Target: nuclear transport factor 2 family protein, from Bacteroidota: MLLERFYSALARHDWATMGALYAQDARFSDPVFPGLHAAQVKAMWKMLLEGGTDLRLAFKVLEEGPTHGVCTWEAFYTFGSTGRKVHNTIRSEFELRDGLIVRQRDRFNLWRWTRQALGPTGLLLGWTPMVHGKVRTMAAKRLAKAMQG
Starting binder, an antibody Fv (heavy chain HC, light chain LC, each numbered straight along its own sequence): VH: QVQLVQSGGEVKKPGASVKVSCKASGYTGPLLPISWVRQAPGQGLEWMGWITAFPQTAKYAQKVQGRVSMTIDTHTSTANMELRSLRSDDTAVYYCAKISDDPEDPSLTVTLDVWGQGTTVTVSS VL: DVVMTQSPLSLPVTLGQPASISCRSSQSLLNSDGVSVLSWFQQRPGQSPRRLIYKASNRASGVPDRFSGSGSGTDFTLKISRVEAEDVGVYYCMQTLQSPWTFGGGTKVEIK

Predicted complex (target, then binder):
């Protein structure tokens, strides 16, 4: 099953296998990266998984058909910028075509993420649109830099 | 071993302003948020507000809203609190305290872990 | 505003004996993760406050084992298992769940 292959590859830090599962016209979004095309999402996974990440995950495929899929998963990792532990809970919804991902929408609570990843400032201000905007801008800059190399 | 060292005591007249500084030492990273708390003679503790460094954003207690300004200077690792239009009932010891969390607990809460030594402000005519 | 009520206001104790301080909040201090956002502070005579307990029951680093916190939701207790001379001072509970952050009125611990 496609989703099983995808999240098993993620658990192995195998961004090449994950990248091969995206269609050329794929689109991705989550609360930090609100709109990525296929080349960007492949670069994003490579950026997040390279360099000795301690990412672990558990996942459960809730449904998968020829055109759709739903998975819930939990990510456990150390956020490199602050050294803080993150336990994030994500729901992923997929649109599929010919055994490839054409759209992926990941949802999680961004304020809970900022509380964990950014510490006390994240608890105090992480609910605000200003902090959400800054997190997204910094993530986009990091991804753009990673794609240049 | 974060330490907070505050400026010295001050005597002021009603209607004046006071600025209390709080210098942090022992940091190796960004200055964490600071809370200000005061204590009138023989009284309990009263929260005045907090200030974050990045972004620099303050939240003030309603009782002092409009008379207080809080800032953080990241170059000197110094938090400042200015209280304007002083009244006799502003006579108190003013404390800064570091806002902290438990980084090993994903359900994160905040508390005050390190306190400055206090700055006595006396408002008398 | 969350009102924090401490009892007793004054607590004379004999050295070596236990002491118990109560703190009650006007609203639940449970956050969305089921954690009580309640701290205890000690203020010795002439000193600034010192954190003893956070999250209702977590002892802060460097705080002796004789201090313990318990309770959840609205009712909380700080216990000193054997009072020592250095434990004289005023003890405050504080909530940081909601703005404004509020303290209890304090409990003065004295040696008889």
């Amino acid at each position: 099953m496609l989703l099983e292959r995808f999240y098993s590859a993620l658990a192995r830090h195998d961004w090449a296998t994950m990248g091969a599962l995206y269609a050329q016209d794929a689109r991705f979004s989550d609360p930090v990266f609100p709109g990525l095309h296929a080349a960007q999402v492949k670069a994003m996974w490579k950026m997040l998984l390279e360099g000795g990440t301690d990412l672990r995950l558990a996942f459960k495929v809730l449904e998968e058909g020829p055109t759709h899929g739903v998975c819930t998963w939990e990510a456990f990792y150390t956020f490199g910028s602050t050294g803080r532990k993150v336990h994030n809970t994500i729901r992923s919804e997929f649109e599929l075509r010919d055994g490839l991902i054409v759209r992926q929408r990941d949802r999680f609570n961004l304020w809970r993420w900022t509380r964990q990843a950014l510490g006390p400032t994240g608890l105090l201000l992480g609910w605000t649109p200003m902090v959400h905007g800054k997190v997204r801008t910094m993530a986009a800059k990091r991804l753009a830099k990673a794609m240049q190399g | 071993q974060v330490q907070l060292v505050q400026s010295g005591g001050e005597v002021k007249k009603p209607g004046a302003s006071v600025k209390v500084s709080c210098k942090a030492s022992g940091y190796t990273g960004p200055l964490l948020p600071i809370s200000w708390v005061r204590q009138a003679p023989g009284q309990g503790l009263e929260w005045m507000g907090w200030i974050t460094a990045f972004p620099q954003t303050a939240k003030y207690a309603q009782k002092v809203q409009g008379r207080v300004s809080m800032t953080i200077d990241t170059h000197t690792s110094t938090a400042n609190m200015e209280l304007r239009s002083l009244r006799s009932d502003d006579t108190a010891v003013y404390y800064c305290a570091k806002i902290s969390d438990d980084p090993e607990d994903p359900s994160l809460t905040v508390t005050l872990d390190v306190w400055g030594q206090g700055t006595t402000v006396t408002v008398s005519s | 505003d969350v009102v924090m009520t401490q009892s007793p206001l004054s607590l004379p104790v004999t050295l070596g004996q236990p002491a118990s301080i109560s703190c009650r909040s006007s609203q639940s201090l449970l956050n969305s993760d089921g954690v009580s956002v309640l701290s205890w502070f000690q203020q010795r005579p002439g000193q600034s406050p010192r954190r003893l307990i956070y999250k209702a029951s977590n002892r802060a680093s460097g705080v002796p084992d004789r201090f313990s916190g318990s309770g959840s939701g609205t009712d909380f207790t700080l216990k000193i298992s054997r009072v020592e001379a250095e434990d004289v001072g005023v003890y405050y509970c504080m909530q940081t769940l909601q703005s404004p952050w509020t303290f209890g009125g304090g409990t003065k611990v004295e040696i008889k």
Every structure and every binding outcome described here is computed; none has been measured.

HC Asp101→Asn

Problem: HC Asp101 sits in CDR-H3, and the first baseline is the starting design. Does the Asp101→Asn variant lose predicted affinity for the target?

Solution: Yes, predicted affinity is lost, so the baseline stays as it is. In the baseline, Asp101 forms a salt bridge with the target's Arg84 and rests against its Pro120. With Asn the model settles on no trustworthy pose, so there are no new contacts to read. Asn is close to Asp in size but carries no charge, so the likely cost is the ionic pairing with Arg84.

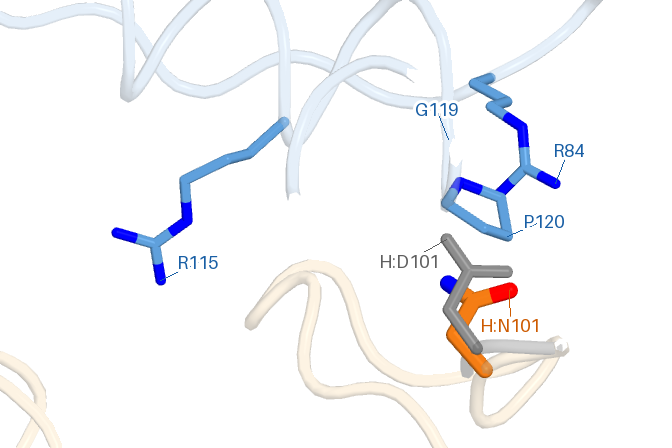
HC Asp101→Asn laid onto the earlier design's pose, near the target's Arg84, Arg115, Gly119 and Pro120, with the old side chain gray, the new one orange and the target's residues blue. Dashes in these pictures mark polar contacts in a single prediction; some don't hold up in repeat predictions, and the text doesn't count them.

HC Phe54→Ala

Problem: We move to CDR-H2. Phe54→Ala: keep or toss, on predicted binding?

Solution: Toss; binding is predicted to worsen, and Phe54 stays in the baseline. Phe54 makes only slight contact with the target's Thr121 and Lys134, and the Ala variant yields no pose worth trusting. Ala is far smaller and has no aromatic ring, which may be what hurts, though contacts this light explain only part of the result.

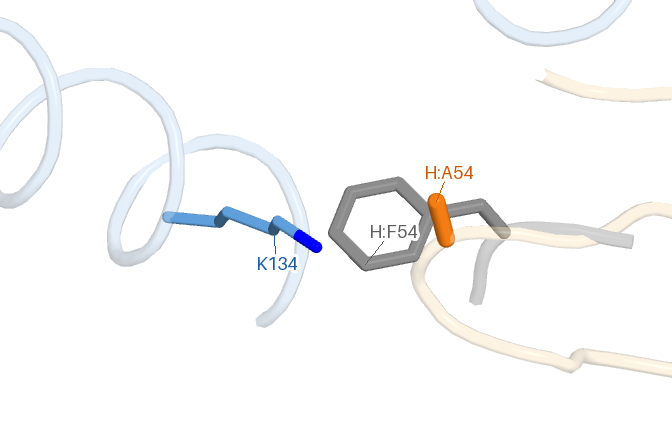
HC Phe54→Ala, with the target's Lys134.

HC Pro55→Phe

Problem: Next door in CDR-H2, Pro55 lies against the target's Leu125, Met130 and Val131. Is the Pro55→Phe variant going to bind the target worse, by prediction?

Solution: No, better, the model says, and Phe55 joins the baseline. The new ring sits against the target's Val131 and Lys134, while contacts with Leu125 and Met130 drop off the list. Neighboring Phe54 now also reaches the target's Met138. A plausible reason is that Phe offers a larger hydrophobic surface than Pro to a largely greasy part of the target.

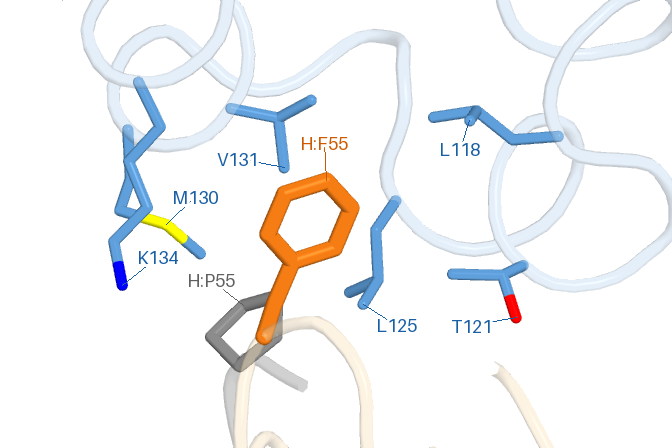
HC Pro55→Phe, with the target's Leu118, Thr121, Leu125, Met130, Val131 and Lys134.

HC Leu108→Phe

Problem: Leu108, in CDR-H3, packs against the target's Arg115. Is the Leu108→Phe variant a weaker or stronger predicted partner for the target?

Solution: Weaker, it appears from the prediction, so Leu108 stays in the baseline. Phe108 keeps the contact with the target's Arg115 and adds Gln116. Over in CDR-H2, Phe54 picks up the target's Val131 just as Phe55 lets go of it. Nothing in this near-even exchange accounts for the loss. Perhaps the bulkier ring fits less comfortably, but the contacts don't show it.

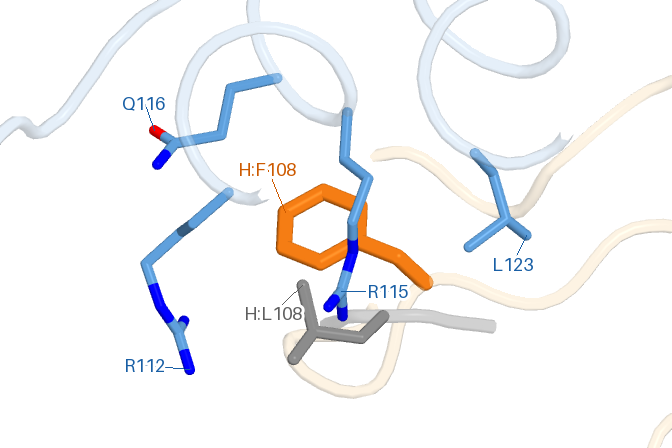
HC Leu108→Phe, with the target's Arg112, Arg115, Gln116 and Leu123.

HC Trp50→Leu

Problem: Trp50, in CDR-H2, packs against the target's Leu124 and Leu125. Tell me plainly whether Trp50→Leu helps or harms the binder's predicted binding.

Solution: It harms it, according to the model, and Trp50 stays in the baseline. The Leu variant gives no reliable pose, so its contacts can't be compared. Leu is hydrophobic too, which suggests that the size of Trp matters here, and not its greasiness alone.

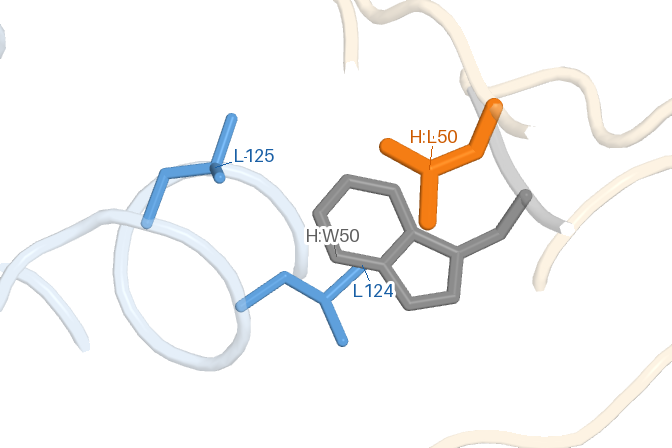
HC Trp50→Leu, with the target's Leu124 and Leu125.

HC Pro33→Ile

Problem: Pro33 is in CDR-H1, and in the current baseline it touches only the target's Pro120. Judge the Pro33→Ile variant: does predicted binding to the target drop?

Solution: No, it climbs, and by a large predicted margin; Ile33 enters the baseline beside Phe55. Ile33 packs against the target's Pro120, Thr121 and Leu124. Elsewhere, the backbone of Phe55 gains a hydrogen bond to the target's Lys134, and Thr57 reaches its Met130. There are losses too: a hydrogen bond from Thr52 to the target's Thr121, and the packing of Ile99 on Pro120 and of Val110 on Leu123. The likely gain is Ile's larger, flexible hydrophobic side chain, which covers more of the target than Pro does.

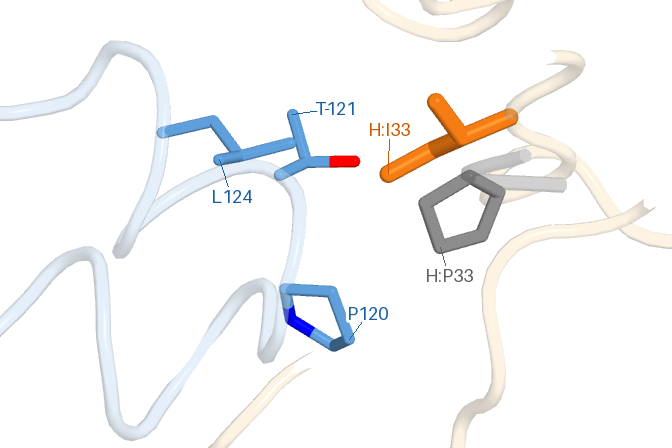
HC Pro33→Ile, with the target's Pro120, Thr121 and Leu124.

HC Phe55→Leu

Problem: We return to position 55, now occupied by Phe. Does the Phe55→Leu variant lose predicted affinity for the target?

Solution: Yes, a great deal of it, by prediction, and Phe55 stays in the baseline. There, Phe55 packs against the target's Leu118, Thr121, Leu125, Val131, Lys134 and Val135, and its backbone hydrogen-bonds to Lys134. Leu55 is left with Met130 alone. Leu31 also lets go of the target's Thr82 and Leu118, and Ile33 of its Thr121. New contacts from Phe54 to Thr121 and Lys134, and from Val110 to Leu123, don't make up for this. Leu is greasy but smaller and not aromatic, so it probably can't cover the same surface.

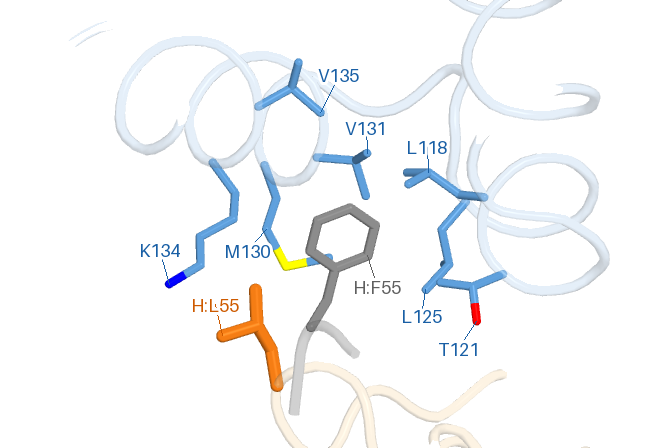
HC Phe55→Leu, with the target's Leu118, Thr121, Leu125, Met130, Val131, Lys134 and Val135.

HC Leu31→Asp

Problem: Leu31, in CDR-H1, packs against the target's Thr82 and Leu118. Leu31→Asp: keep or toss, on predicted binding?

Solution: Toss; the model expects weaker binding, and Leu31 stays in the baseline. Asp31 gains a hydrogen bond to the target's Thr121 but gives up both packing contacts. Phe54 loses the target's Met138, while Val110 gains its Leu123. A charged side chain is likely a poor stand-in for Leu beside the target's Leu118.

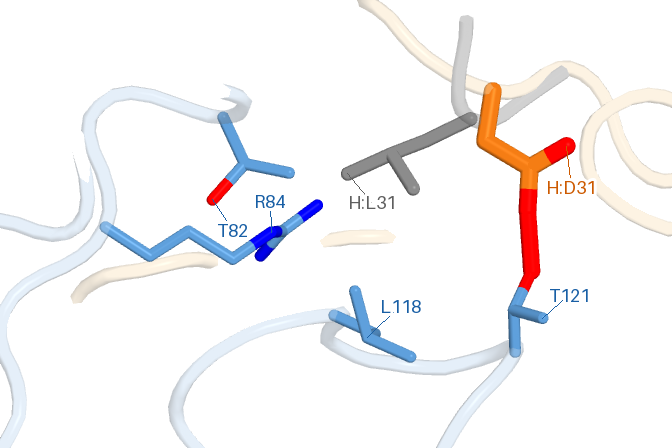
HC Leu31→Asp, with the target's Thr82, Arg84, Leu118 and Thr121.

LC Ser32→Gln

Problem: Now the light chain. Ser32, in CDR-L1, has no lasting contact with the target. Is the Ser32→Gln variant going to bind the target worse, by prediction?

Solution: No, about equally, as far as the model can tell, and the baseline keeps Ser32. Gln32 is longer, yet it only grazes the target's Arg115. So slight a contact would be expected to change little.

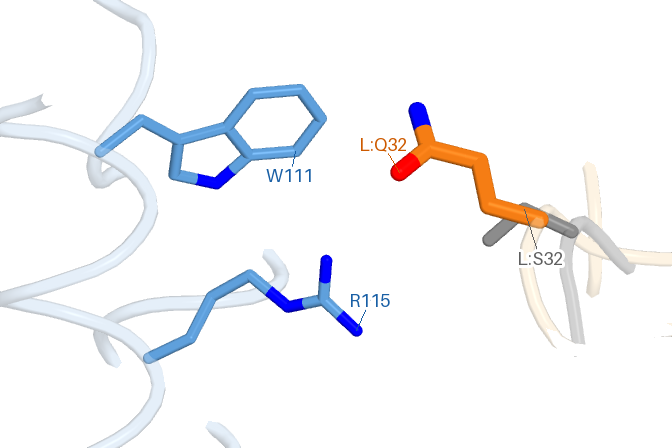
LC Ser32→Gln, with the target's Trp111 and Arg115.

HC Phe54→Ile

Problem: In the present baseline, Phe54 packs against the target's Leu118 and Met138. Is the Phe54→Ile variant a weaker or stronger predicted partner for the target?

Solution: Weaker, it appears from the prediction, and the baseline keeps Phe54. Ile54 gives up both of those contacts and packs against the target's Thr121 instead. Like Ala before it, Ile is smaller than Phe and has no ring. Keeping the position hydrophobic is evidently not enough in the model; size, aromaticity or both seem to count.

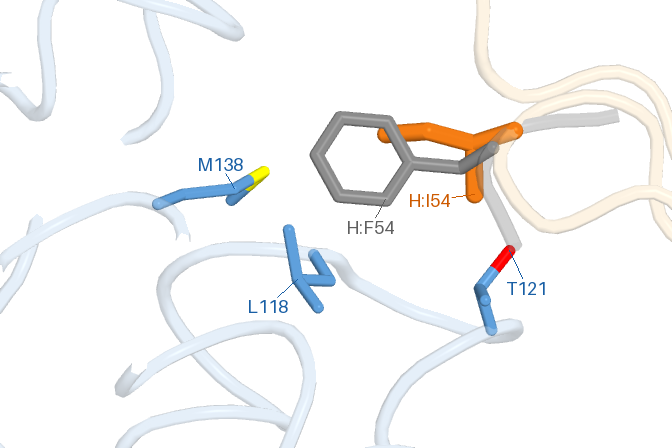
HC Phe54→Ile, with the target's Leu118, Thr121 and Met138.

HC Ser100→Thr

Problem: Ser100, in CDR-H3, has only a glancing contact with the target's Pro120. Tell me plainly whether Ser100→Thr helps or harms the binder's predicted binding.

Solution: Neither, really, in the model's view, and Ser100 stays in the baseline. Thr100 makes the same glancing contact. Val110 gains packing on the target's Leu123 and Leu124, but the predicted outcome doesn't move. Thr keeps the hydroxyl and adds just one methyl group, so a small effect is no surprise.

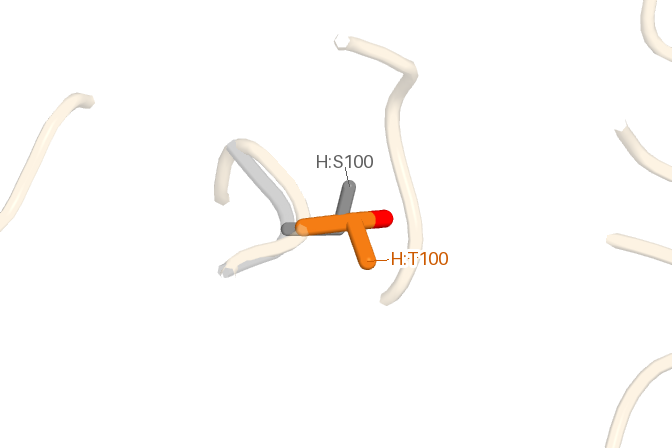
HC Ser100→Thr, where no target residue is close enough to be drawn.

HC Leu31→Val

Problem: Position 31 again, this time with a hydrophobic replacement. Judge the Leu31→Val variant: does predicted binding to the target drop?

Solution: Yes, it drops a long way by prediction, and Leu31 stays in the baseline. Its packing on the target's Thr82 and Leu118 shrinks to a light touch on Leu118 and Thr121. Val is shorter than Leu, so it probably reaches less of the target. Why Val should rank below the charged Asp is something the contacts don't settle.

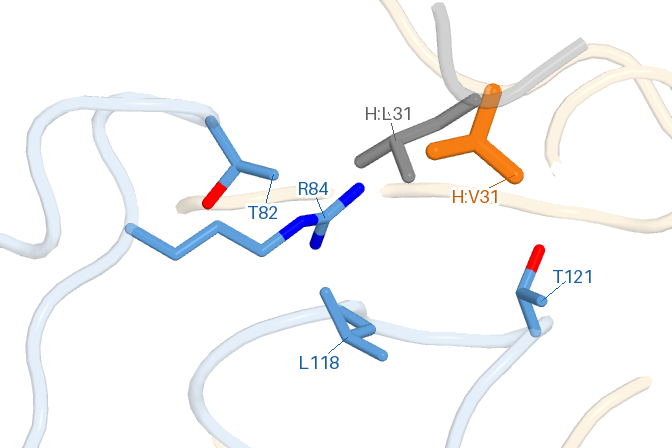
HC Leu31→Val, with the target's Thr82, Arg84, Leu118 and Thr121.

HC Phe55→Gly

Problem: What if position 55 has no side chain at all? Does the Phe55→Gly variant lose predicted affinity for the target?

Solution: Yes, again by a large predicted margin, and the baseline keeps Phe55. Gly55 holds no steady contact with the target, and the backbone hydrogen bond to Lys134 goes as well. Leu31 loses the target's Thr82 and Leu118, and Ile33 loses its Thr121. Phe54 moves onto the target's Thr121, Met130 and Val131, but that doesn't rescue the prediction. The missing aromatic bulk is the likely cause, as it was with Leu.

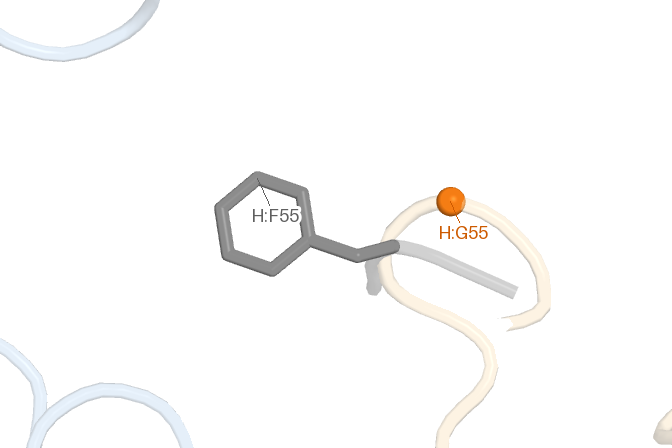
HC Phe55→Gly, with the old binder laid onto the new pose and no target residue close enough to be drawn.

HC Thr52→Arg

Problem: Thr52, in CDR-H2, packs against the target's Thr121 and Leu125. Thr52→Arg: keep or toss, on predicted binding?

Solution: Toss; binding is predicted to be far worse, and Thr52 stays in the baseline. No dependable pose emerges for the Arg variant. Arg is much longer than Thr and positively charged, so it is probably hard to fit where a small side chain sat against the target.

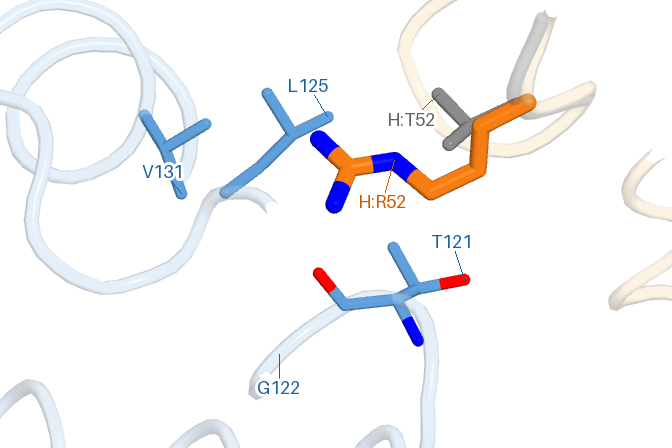
HC Thr52→Arg laid onto the earlier design's pose, with the target's Thr121, Gly122, Leu125 and Val131.

HC Asp101→Val

Problem: We end where we began, at the residue paired with the target's Arg84. Is the Asp101→Val variant going to bind the target worse, by prediction?

Solution: Yes, much worse, the model says, and the baseline keeps Asp101. As with Asn, no convincing pose appears. Val has neither the charge to pair with the target's Arg84 nor any polar group, which fits the idea that the negative charge matters here.

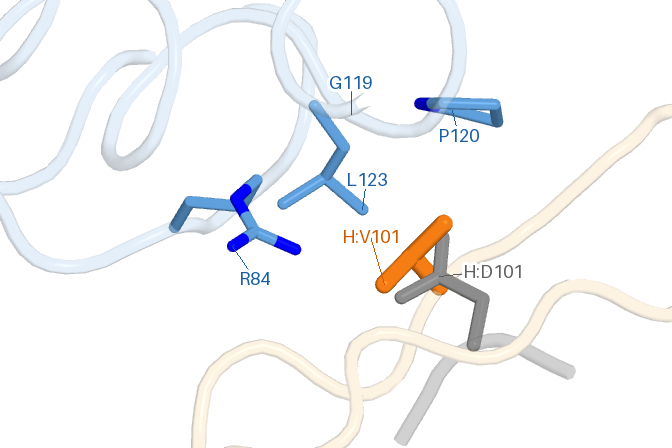
HC Asp101→Val, with the target's Arg84, Gly119, Pro120 and Leu123.

The final design

The last baseline is the best design overall. It carries two changes, HC Pro55→Phe and HC Pro33→Ile, and is predicted to bind far better than the start, through an interface modelled with moderate confidence.

Final binder: VH: QVQLVQSGGEVKKPGASVKVSCKASGYTGPLLIISWVRQAPGQGLEWMGWITAFFQTAKYAQKVQGRVSMTIDTHTSTANMELRSLRSDDTAVYYCAKISDDPEDPSLTVTLDVWGQGTTVTVSS VL: DVVMTQSPLSLPVTLGQPASISCRSSQSLLNSDGVSVLSWFQQRPGQSPRRLIYKASNRASGVPDRFSGSGSGTDFTLKISRVEAEDVGVYYCMQTLQSPWTFGGGTKVEIK

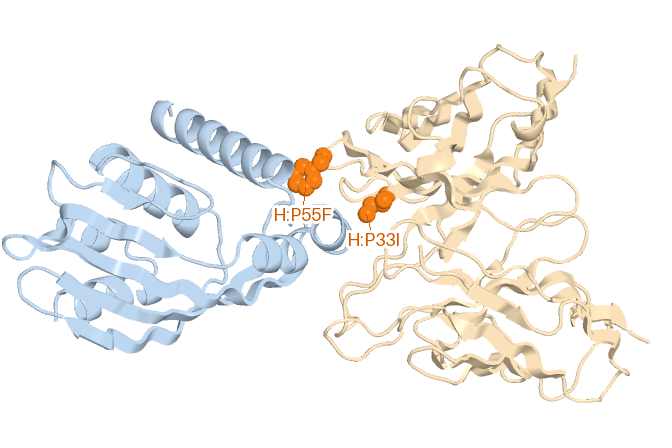
The whole final complex, with the target pale blue, the binder pale orange, and the changed side chains, HC Ile33 and Phe55, as orange spheres.

What this target wants from a binder

The predictions favor a heavy chain that lays hydrophobic side chains over the target's greasy surface and adds one well-placed negative charge. At HC 55 they favor Phe: Pro, Leu and Gly all rank lower. At HC 54 they also favor Phe, over Ala and Ile. At HC 33, Ile is preferred to Pro, and at HC 31, Leu is preferred to both Asp and Val, so length and greasiness both seem useful there. Trp suits HC 50 better than Leu does.

HC 101 calls for Asp, facing the target's Arg84; neutral replacements are predicted to cost affinity, whether polar or greasy. HC 52 is best left small, since the one long, charged side chain tried there fares very badly. At HC 108, Leu is favored over Phe for reasons the contacts leave open. HC 100 and LC 32 tolerate the single change tried at each, and neither touches the target much, so they offer little leverage in these predictions.